Engineer: The target is a DUF4920 domain-containing protein from Shewanella, possibly just one domain, and the binder is a nanobody.

Target sequence: MKFFYGLLVAITMSTCVQAKVYEYGEAVDSSQLVDISRVLERADTYLDKPVTVRGTIISVCEKRGCWMELSSDAKFERLRIKVRDGDMVFPVSAKGSQAIAKGQLHVINLDLSQTKRYLAMLAKRKHEDFEPDSVTEALSIYQLIPTGVKILD

Starting design: QVKLEESGGGSVQAGGSLRLSCAASGHTKVYKIWGWFRQVPGKEREGVARIGRDDGDTWYADSVRDRFTISQDNAKNTVYLQMNSLKLEDTAIYYCTLEYEGGSPSSKRGAVWGQGTQVTVSS

Modelled complex:
């Protein structure tokens, strides 16, 4: 006669409901966060070291997922997270999610002709008229070139 | 060419109020954001308030939130800054700006700046 010891191991798996998490490249440390508005206000200060930012994903490259834009804590500002090598593919479905990105801030100083083309492109996307002769100031564009990205879904 | 002219600066006692105005001339449609910045001599310029020209959405620096109100009259091509409960630390030169959508305030590129108007708060 075999005695079956039914040891009911009640594994209380405290399964935290796991949000879907996308992780790319290096781990990011949320204890080192700097506000996007601070980075953009003091951009020259951040050009010489890695910076970690958080924001809501407001747009993603629909074709290749090779960039995304994060909202700033200050309205009217956004920061593009641009992948140069194409080894990160940001999913379009991540729009609206929080992202944490660590990387190097990069500046692109447009000349006036390039500025007009950039603004014309933005106006075309919005179905707005564009008056290139009204453009008298050249624009700088700031991008973060990431070494690590974490997207919380 | 776009020009900005600030007015309404001056001296006031702490706790008082001032209203700044900034009128734009020229073809301004390409600029999507009115801004107010301020500068204490020897320090960096800092953002104070911004308003979207198309949607009326606003932003305020934490130091002025609930004391300052930005507003616009697009028919007059004018932006306003109502400054209430003024403090000594609000003493600065105030600049209005017109900015492109997606520009960066730190670069000072891609914006039109006024000449500035002095605000002095005394105890």
């Amino acid at each position: 006669m075999k005695f079956f010891y039914g040891l009911l191991v009640a594994i209380t798996m405290s399964t935290c409901v796991q949000a879907k998490v996308y992780e790319y490249g290096e781990a990011v440390d949320s204890s080192q966060l700097v506000d996007i508005s601070r980075v953009l206000e003091r951009a020259d200060t951040y050009l010489d070291k890695p910076v970690t930012v958080r924001g809501t994903i407001i747009s993603v490259c629909e074709k290749r997922g090779c960039w995304m834009e994060l909202s700033s804590d200050a309205k009217f500002e956004r920061l593009r997270i641009k992948v140069r090598d194409g080894d990160m593919v940001f999913p379009v479905s991540a729009k609206g999610s929080q992202a944490i990105a660590k990387g190097q801030l990069h500046v692109i100083n447009l000349d006036l002709s390039q500025t007009k083309r950039y603004l014309a492109m933005l106006a075309k996307r919005k179905h707005e008229d564009f008056e290139p002769d009204s453009v008298t100031e050249a624009l700088s564009i700031y991008q973060l070139i990431p070494t690590g990205v974490k997207i919380l879904d | 060419q776009v020009k900005l002219e600030e007015s309404g600066g001056g001296s006031v006692q702490a706790g008082g109020s001032l209203r700044l105005s900034c009128a734009a001339s020229g073809h301004t449609k390409v600029y999507k954001i009115w801004g107010w910045f301020r500068q204490v001599p020897g320090k960096e310029r800092e953002g104070v308030a911004r308003i979207g020209r198309d949607d009326g959405d606003t932003w305020y620096a934490d130091s002025v939130r609930d004391r300052f109100t930005i507003s616009q009259d697009n028919a007059k091509n004018t932006v306003y800054l109502q400054m209430n409960s003024l403090k000594l630390e609000d003493t600065a030169i105030y600049y209005c700006t017109l900015e492109y959508e997606g520009g960066s305030p730190s670069s000072k590129r891609g914006a039109v700046w006024g000449q500035g108007t002095q605000v002095t708060v005394s105890s």

How does it sit?

Analyst: All structures and binding effects here are computational predictions, not measurements. Numbering runs sequentially along each chain, with no antibody scheme. The binder's I33, R50, D57 and W59 gather around target F76. Its K32, R50 and E101 form salt bridges with target E128, E77 and K126, respectively. CDR3 reaches from the target's L40 helix to the stretch around A138 through Y142.

Engineer: Is I33T/R50A/S107I predicted to be a better binder than the starting baseline?

Analyst: No, far worse, so the baseline stays. Binder I33 in CDR1 and R50 in CDR2 both lie against target F76, R50 also pairs with target E77, and S107 in CDR3 only skims the surface. The variant has no reliable pose. Losing ring cover and a charge pair could explain that, but the three mutations cannot be separated.

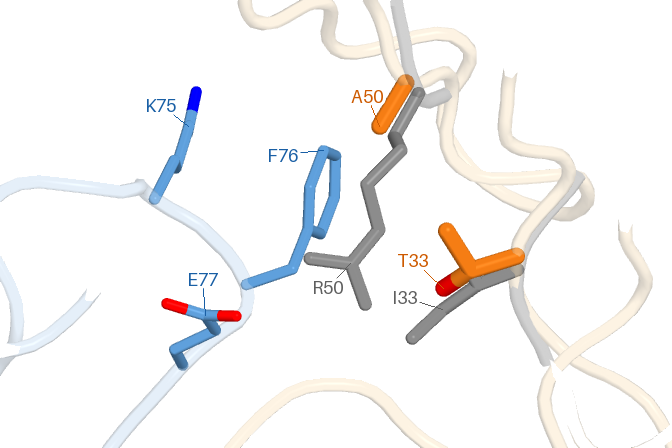
R50A and I33T near target K75, F76 and E77, with old side chains gray, new ones orange and target residues blue. In every panel, a dashed line is a polar contact in that particular model; the text goes by what most predictions agree on, which may be fewer bonds.

Engineer: In which direction does D55T push predicted binding?

Analyst: Nowhere much, and it is not kept. In CDR2, D55 only grazes target F76, and threonine makes no lasting contact. The charge here seems dispensable.

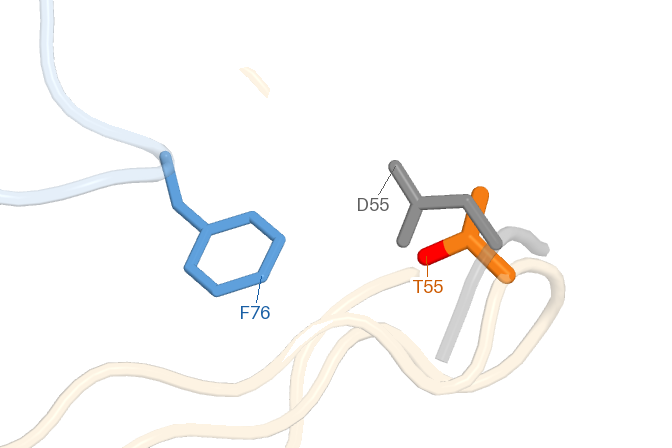
D55T beside target F76.

Engineer: Does modelled binding rise after Y31F/D55T?

Analyst: Yes, it rises, and both mutations enter the baseline. Y31 in CDR1 brushes target T136 and E137, while neither replacement keeps a steady contact. Binder S106 also loses its packing with target E41. Since D55T alone is neutral, removing the tyrosine hydroxyl, or the combination, probably matters, but the contacts do not show why.

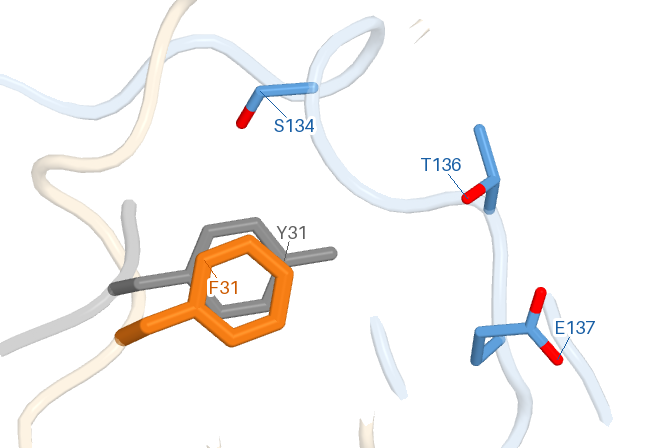
Y31F near target S134, T136 and E137.

Engineer: Does G52M sacrifice predicted binding strength?

Analyst: No, it improves, and M52 is carried forward. This CDR2 glycine hardly reaches target F76, whereas methionine rests against the ring. Binder W59 also gains packing and a hydrogen bond with target S37. A flexible, nonpolar side chain plausibly fills spare room beside the phenylalanine.

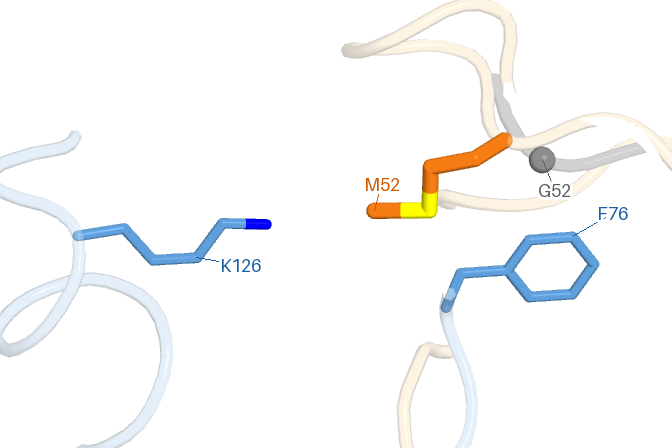
G52M with target F76 and K126.

Engineer: Could K108E give the binder a tighter hold in the model?

Analyst: The predicted hold stays similar, so K108 remains. This CDR3 lysine forms a salt bridge with target D44, while glutamate merely grazes target E137. Either the bridge contributes little, or adjustments compensate, such as a new backbone hydrogen bond from binder G47 to target R38.

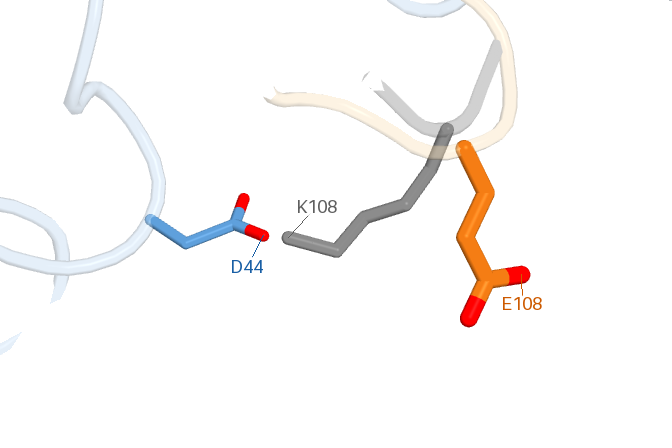
K108E with target D44.

Engineer: Is G110V expected to weaken or strengthen binding?

Analyst: To weaken it greatly, and it is dropped. G110 in CDR3 makes a backbone-to-backbone hydrogen bond with target A138. Valine has no lasting contact, the pose moves, and the salt bridge from binder E44 to target R42 disappears. A branched side chain probably prevents the close approach that glycine allows.

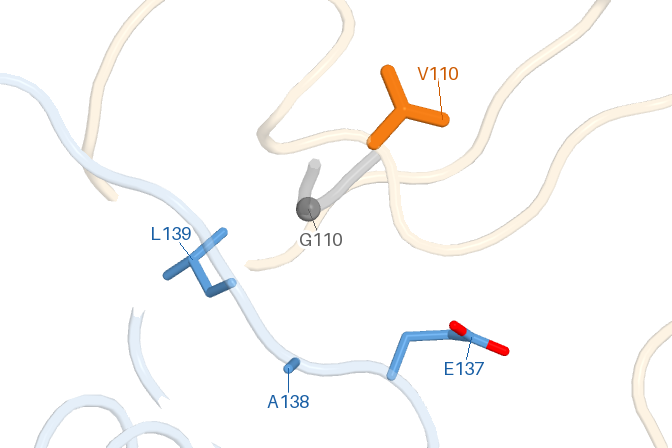
G110V beside target E137, A138 and L139.

Engineer: Take the claim that W59Q/S104F beats the baseline in predicted binding. Do you agree?

Analyst: I disagree; it comes out worse and is set aside. W59 in CDR2 lies against target S37, A74 and F76 and hydrogen-bonds to S37 and D73. Glutamine retains only F76. In CDR3, S104 bonds to the backbone of target L40 and touches target Y142, but phenylalanine makes only glancing contacts in a shifted pose. Losing either the broad indole or the small hydroxyl could be responsible.

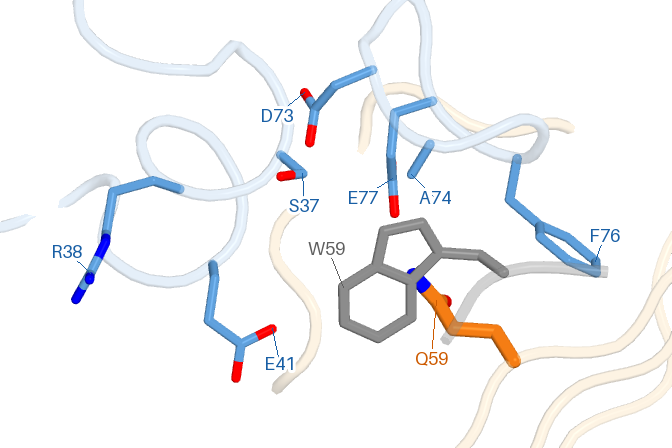
W59Q among target S37, R38, E41, D73, A74, F76 and E77.

Engineer: Which way does K32Y move computed binding?

Analyst: Sharply downward, so K32 stays. The CDR1 lysine's salt bridge with target E128 becomes a hydrogen bond from tyrosine, and binder W59 loses its bond to target S37. This acidic spot appears to want a positive charge, which a neutral donor cannot replace.

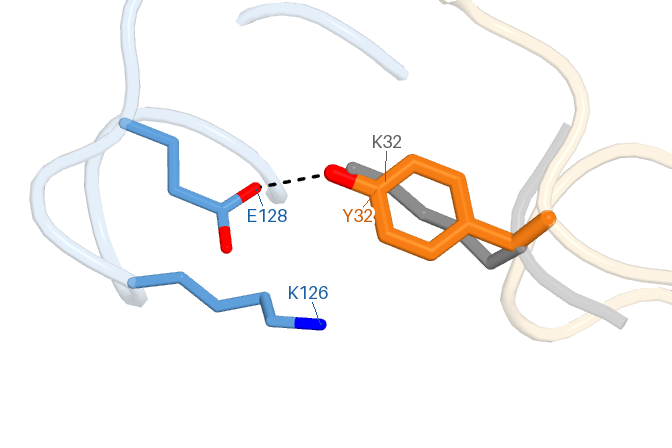
K32Y with target K126 and E128.

Engineer: With S104P/S106E, does predicted binding go up?

Analyst: No, it falls steeply, and neither is kept. Proline cannot donate the hydrogen bond that binder S104 makes to target L40, and it settles against target Y118 as the pose shifts. At binder position 106, both serine and glutamate touch only lightly. Proline may also distort CDR3, though its effect is not isolated.

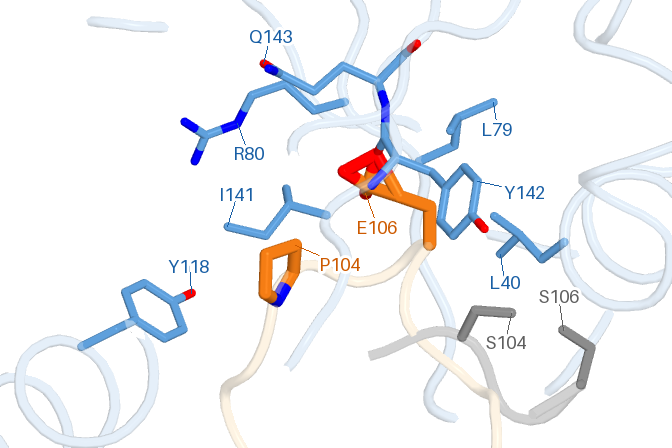
S104P and S106E, with the old binder laid onto the new pose, near target L40, Y118, I141 and Y142.

Engineer: Does G103L/S104E/P105I cost any modelled strength?

Analyst: Yes, a great deal, so the baseline holds. In CDR3, G103 has only faint contacts, S104 bonds to target L40, and P105 rests on target L40 and E41. After the pose moves, leucine meets target E77, glutamate meets R78 and pairs backbones with Y142, and isoleucine meets Y118. These new contacts apparently cannot make up for displacing the loop from the L40 helix.

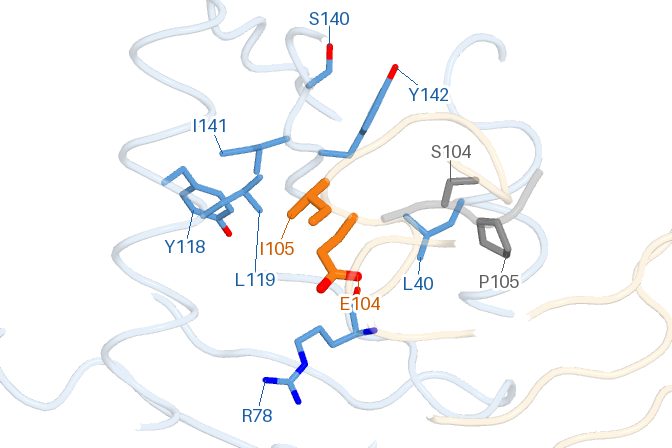
S104E and P105I, with the old binder laid onto the new pose, near target L40, R78, Y118 and Y142.

Engineer: Might G102T tighten the predicted grip?

Analyst: No, it loosens, and glycine stays. G102 in CDR3 skims target Y118 and I141. Threonine gains contact with target L139, but the pose shifts and binder W59 loses target S37 and F76. Added bulk here seems to disturb the fit elsewhere.

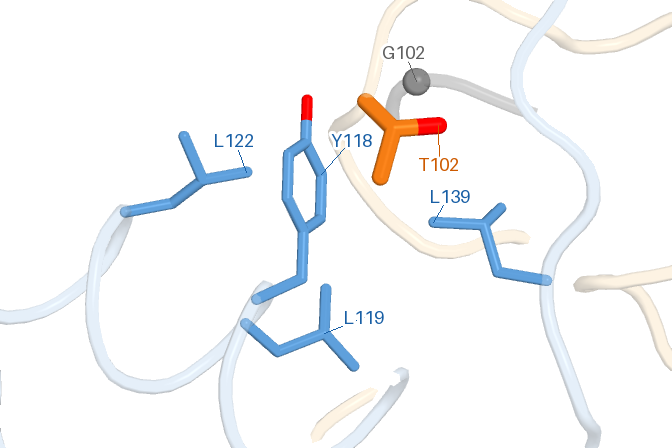
G102T among target Y118, L119, L122 and L139.

Engineer: Does R50Y/P105V strengthen or weaken binding in the prediction?

Analyst: It weakens it severely and is discarded. Tyrosine preserves binder R50's contact with target F76 but loses the salt bridge to E77. Valine leaves binder P105's place on target L40 and E41, and binder S104 loses its contacts in the altered pose. Both variants that remove R50 fare badly, suggesting its charge matters, although neither tests it alone.

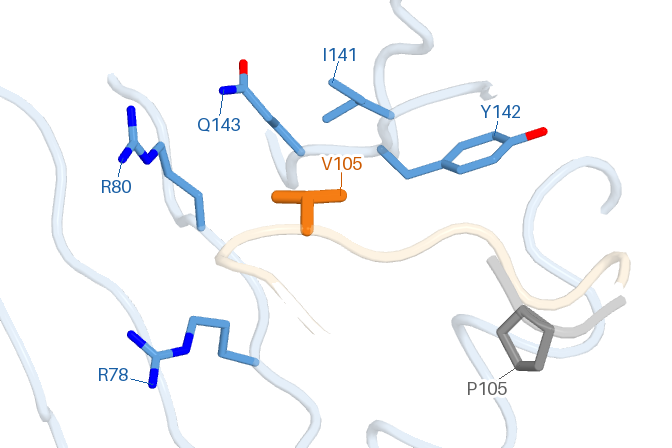
P105V, with the old binder laid onto the new pose, near target R78, R80, I141, Y142 and Q143.

Engineer: Would you agree that R109Y is a better predicted binder than the baseline?

Analyst: No, it is far worse, and arginine is retained. R109 in CDR3 lies along target A138, L139 and S140, hydrogen-bonding to S140 and the backbone of target L110. Tyrosine only brushes this patch. Arginine's reach and hydrogen-bond donors seem to suit it better than a rigid ring.

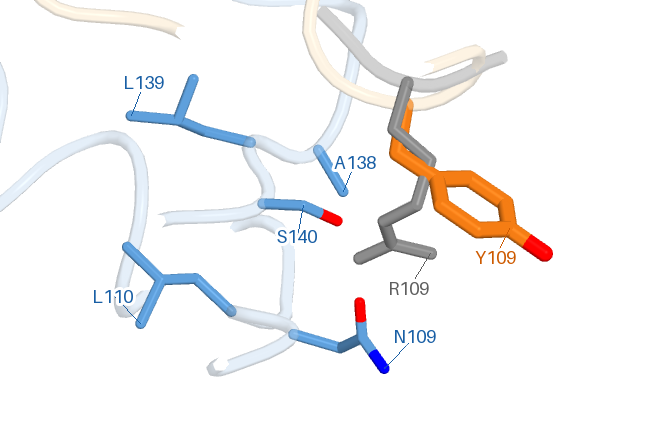
R109Y among target N109, L110, A138, L139 and S140.

Engineer: Where does V30L/F31Y/M52G send modelled binding?

Analyst: Upward, and it becomes the baseline. In CDR1, V30 touches target S134, whereas leucine reaches the hydrophobic L119 and F130. Binder position 31 has no steady contact either way, and restoring G52 gives up the packing against target F76. Binder Y100 and E101 gain hydrogen bonds to target S140 and Y118, respectively.

The two reversions leave a design that differs from the neutral D55T variant only by V30L. That points to leucine, probably because it buries more nonpolar surface.

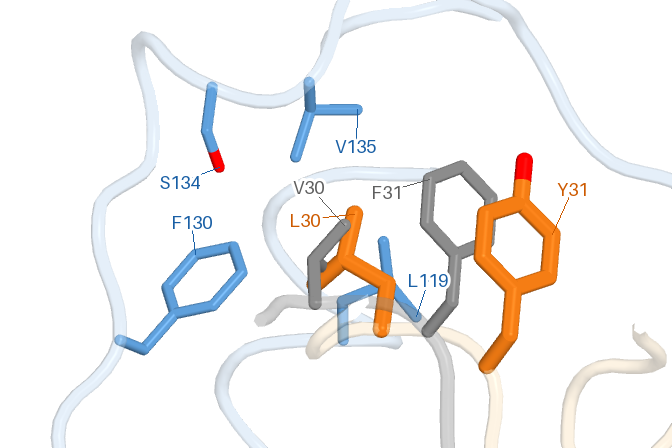
V30L and F31Y near target L119, F130, S134 and V135.

Engineer: Is binding predicted to rise after S107T?

Analyst: No, it drops heavily, so serine stays. S107 in CDR3 sits against target Y142, while threonine has no stable contact and the binder adopts a different pose. The hydroxyl survives, so the extra methyl may crowd the site or change the loop's shape. The earlier step containing S107I fits that reading without proving it.

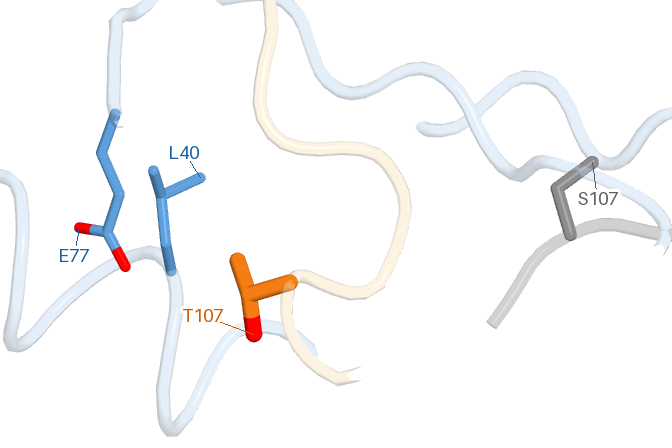
S107T, with the old binder laid onto the new pose, near target L40 and E77.

Engineer: Which design comes out best overall?

Analyst: The one carrying V30L/D55T relative to the start. Its predicted binding is far better than the starting design's, and its interface is modelled with confidence.

Final design: QVKLEESGGGSVQAGGSLRLSCAASGHTKLYKIWGWFRQVPGKEREGVARIGRDTGDTWYADSVRDRFTISQDNAKNTVYLQMNSLKLEDTAIYYCTLEYEGGSPSSKRGAVWGQGTQVTVSS

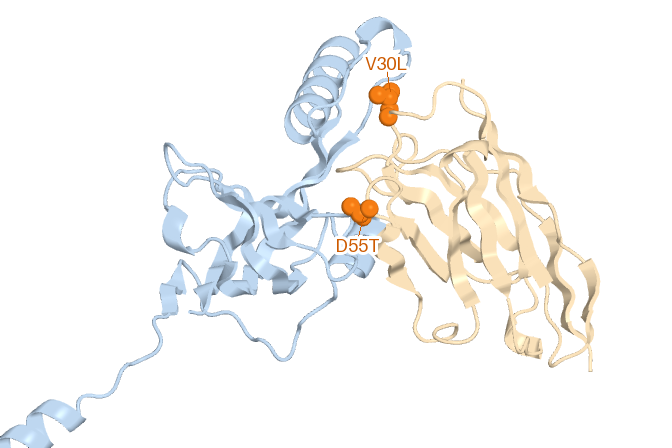
The whole final complex, with the target pale blue, the binder pale orange and side chains that differ from the start as orange spheres.

Engineer: What does this target want from a binder?

Analyst: The predictions favor leucine at binder position 30 against target L119 and F130, a positive charge at 32 for target E128, and arginine at 109 beside target A138 through S140. They also favor keeping the binder's I33, R50 and W59 around target F76, with R50 paired to E77, though that evidence comes from combined mutations. Binder Y100 and E101 contribute contacts but are never varied.

In CDR3, the predictions favor glycine at 102 and 110 and serine at 107, and less certainly S104 and P105 against the target's L40 helix. Binder positions 31, 52, 55 and 108 look more tolerant. The changes to avoid are removing the positive charge at 32 or 109 and adding branched bulk at the small CDR3 positions, where even one methyl group can upset the modelled pose.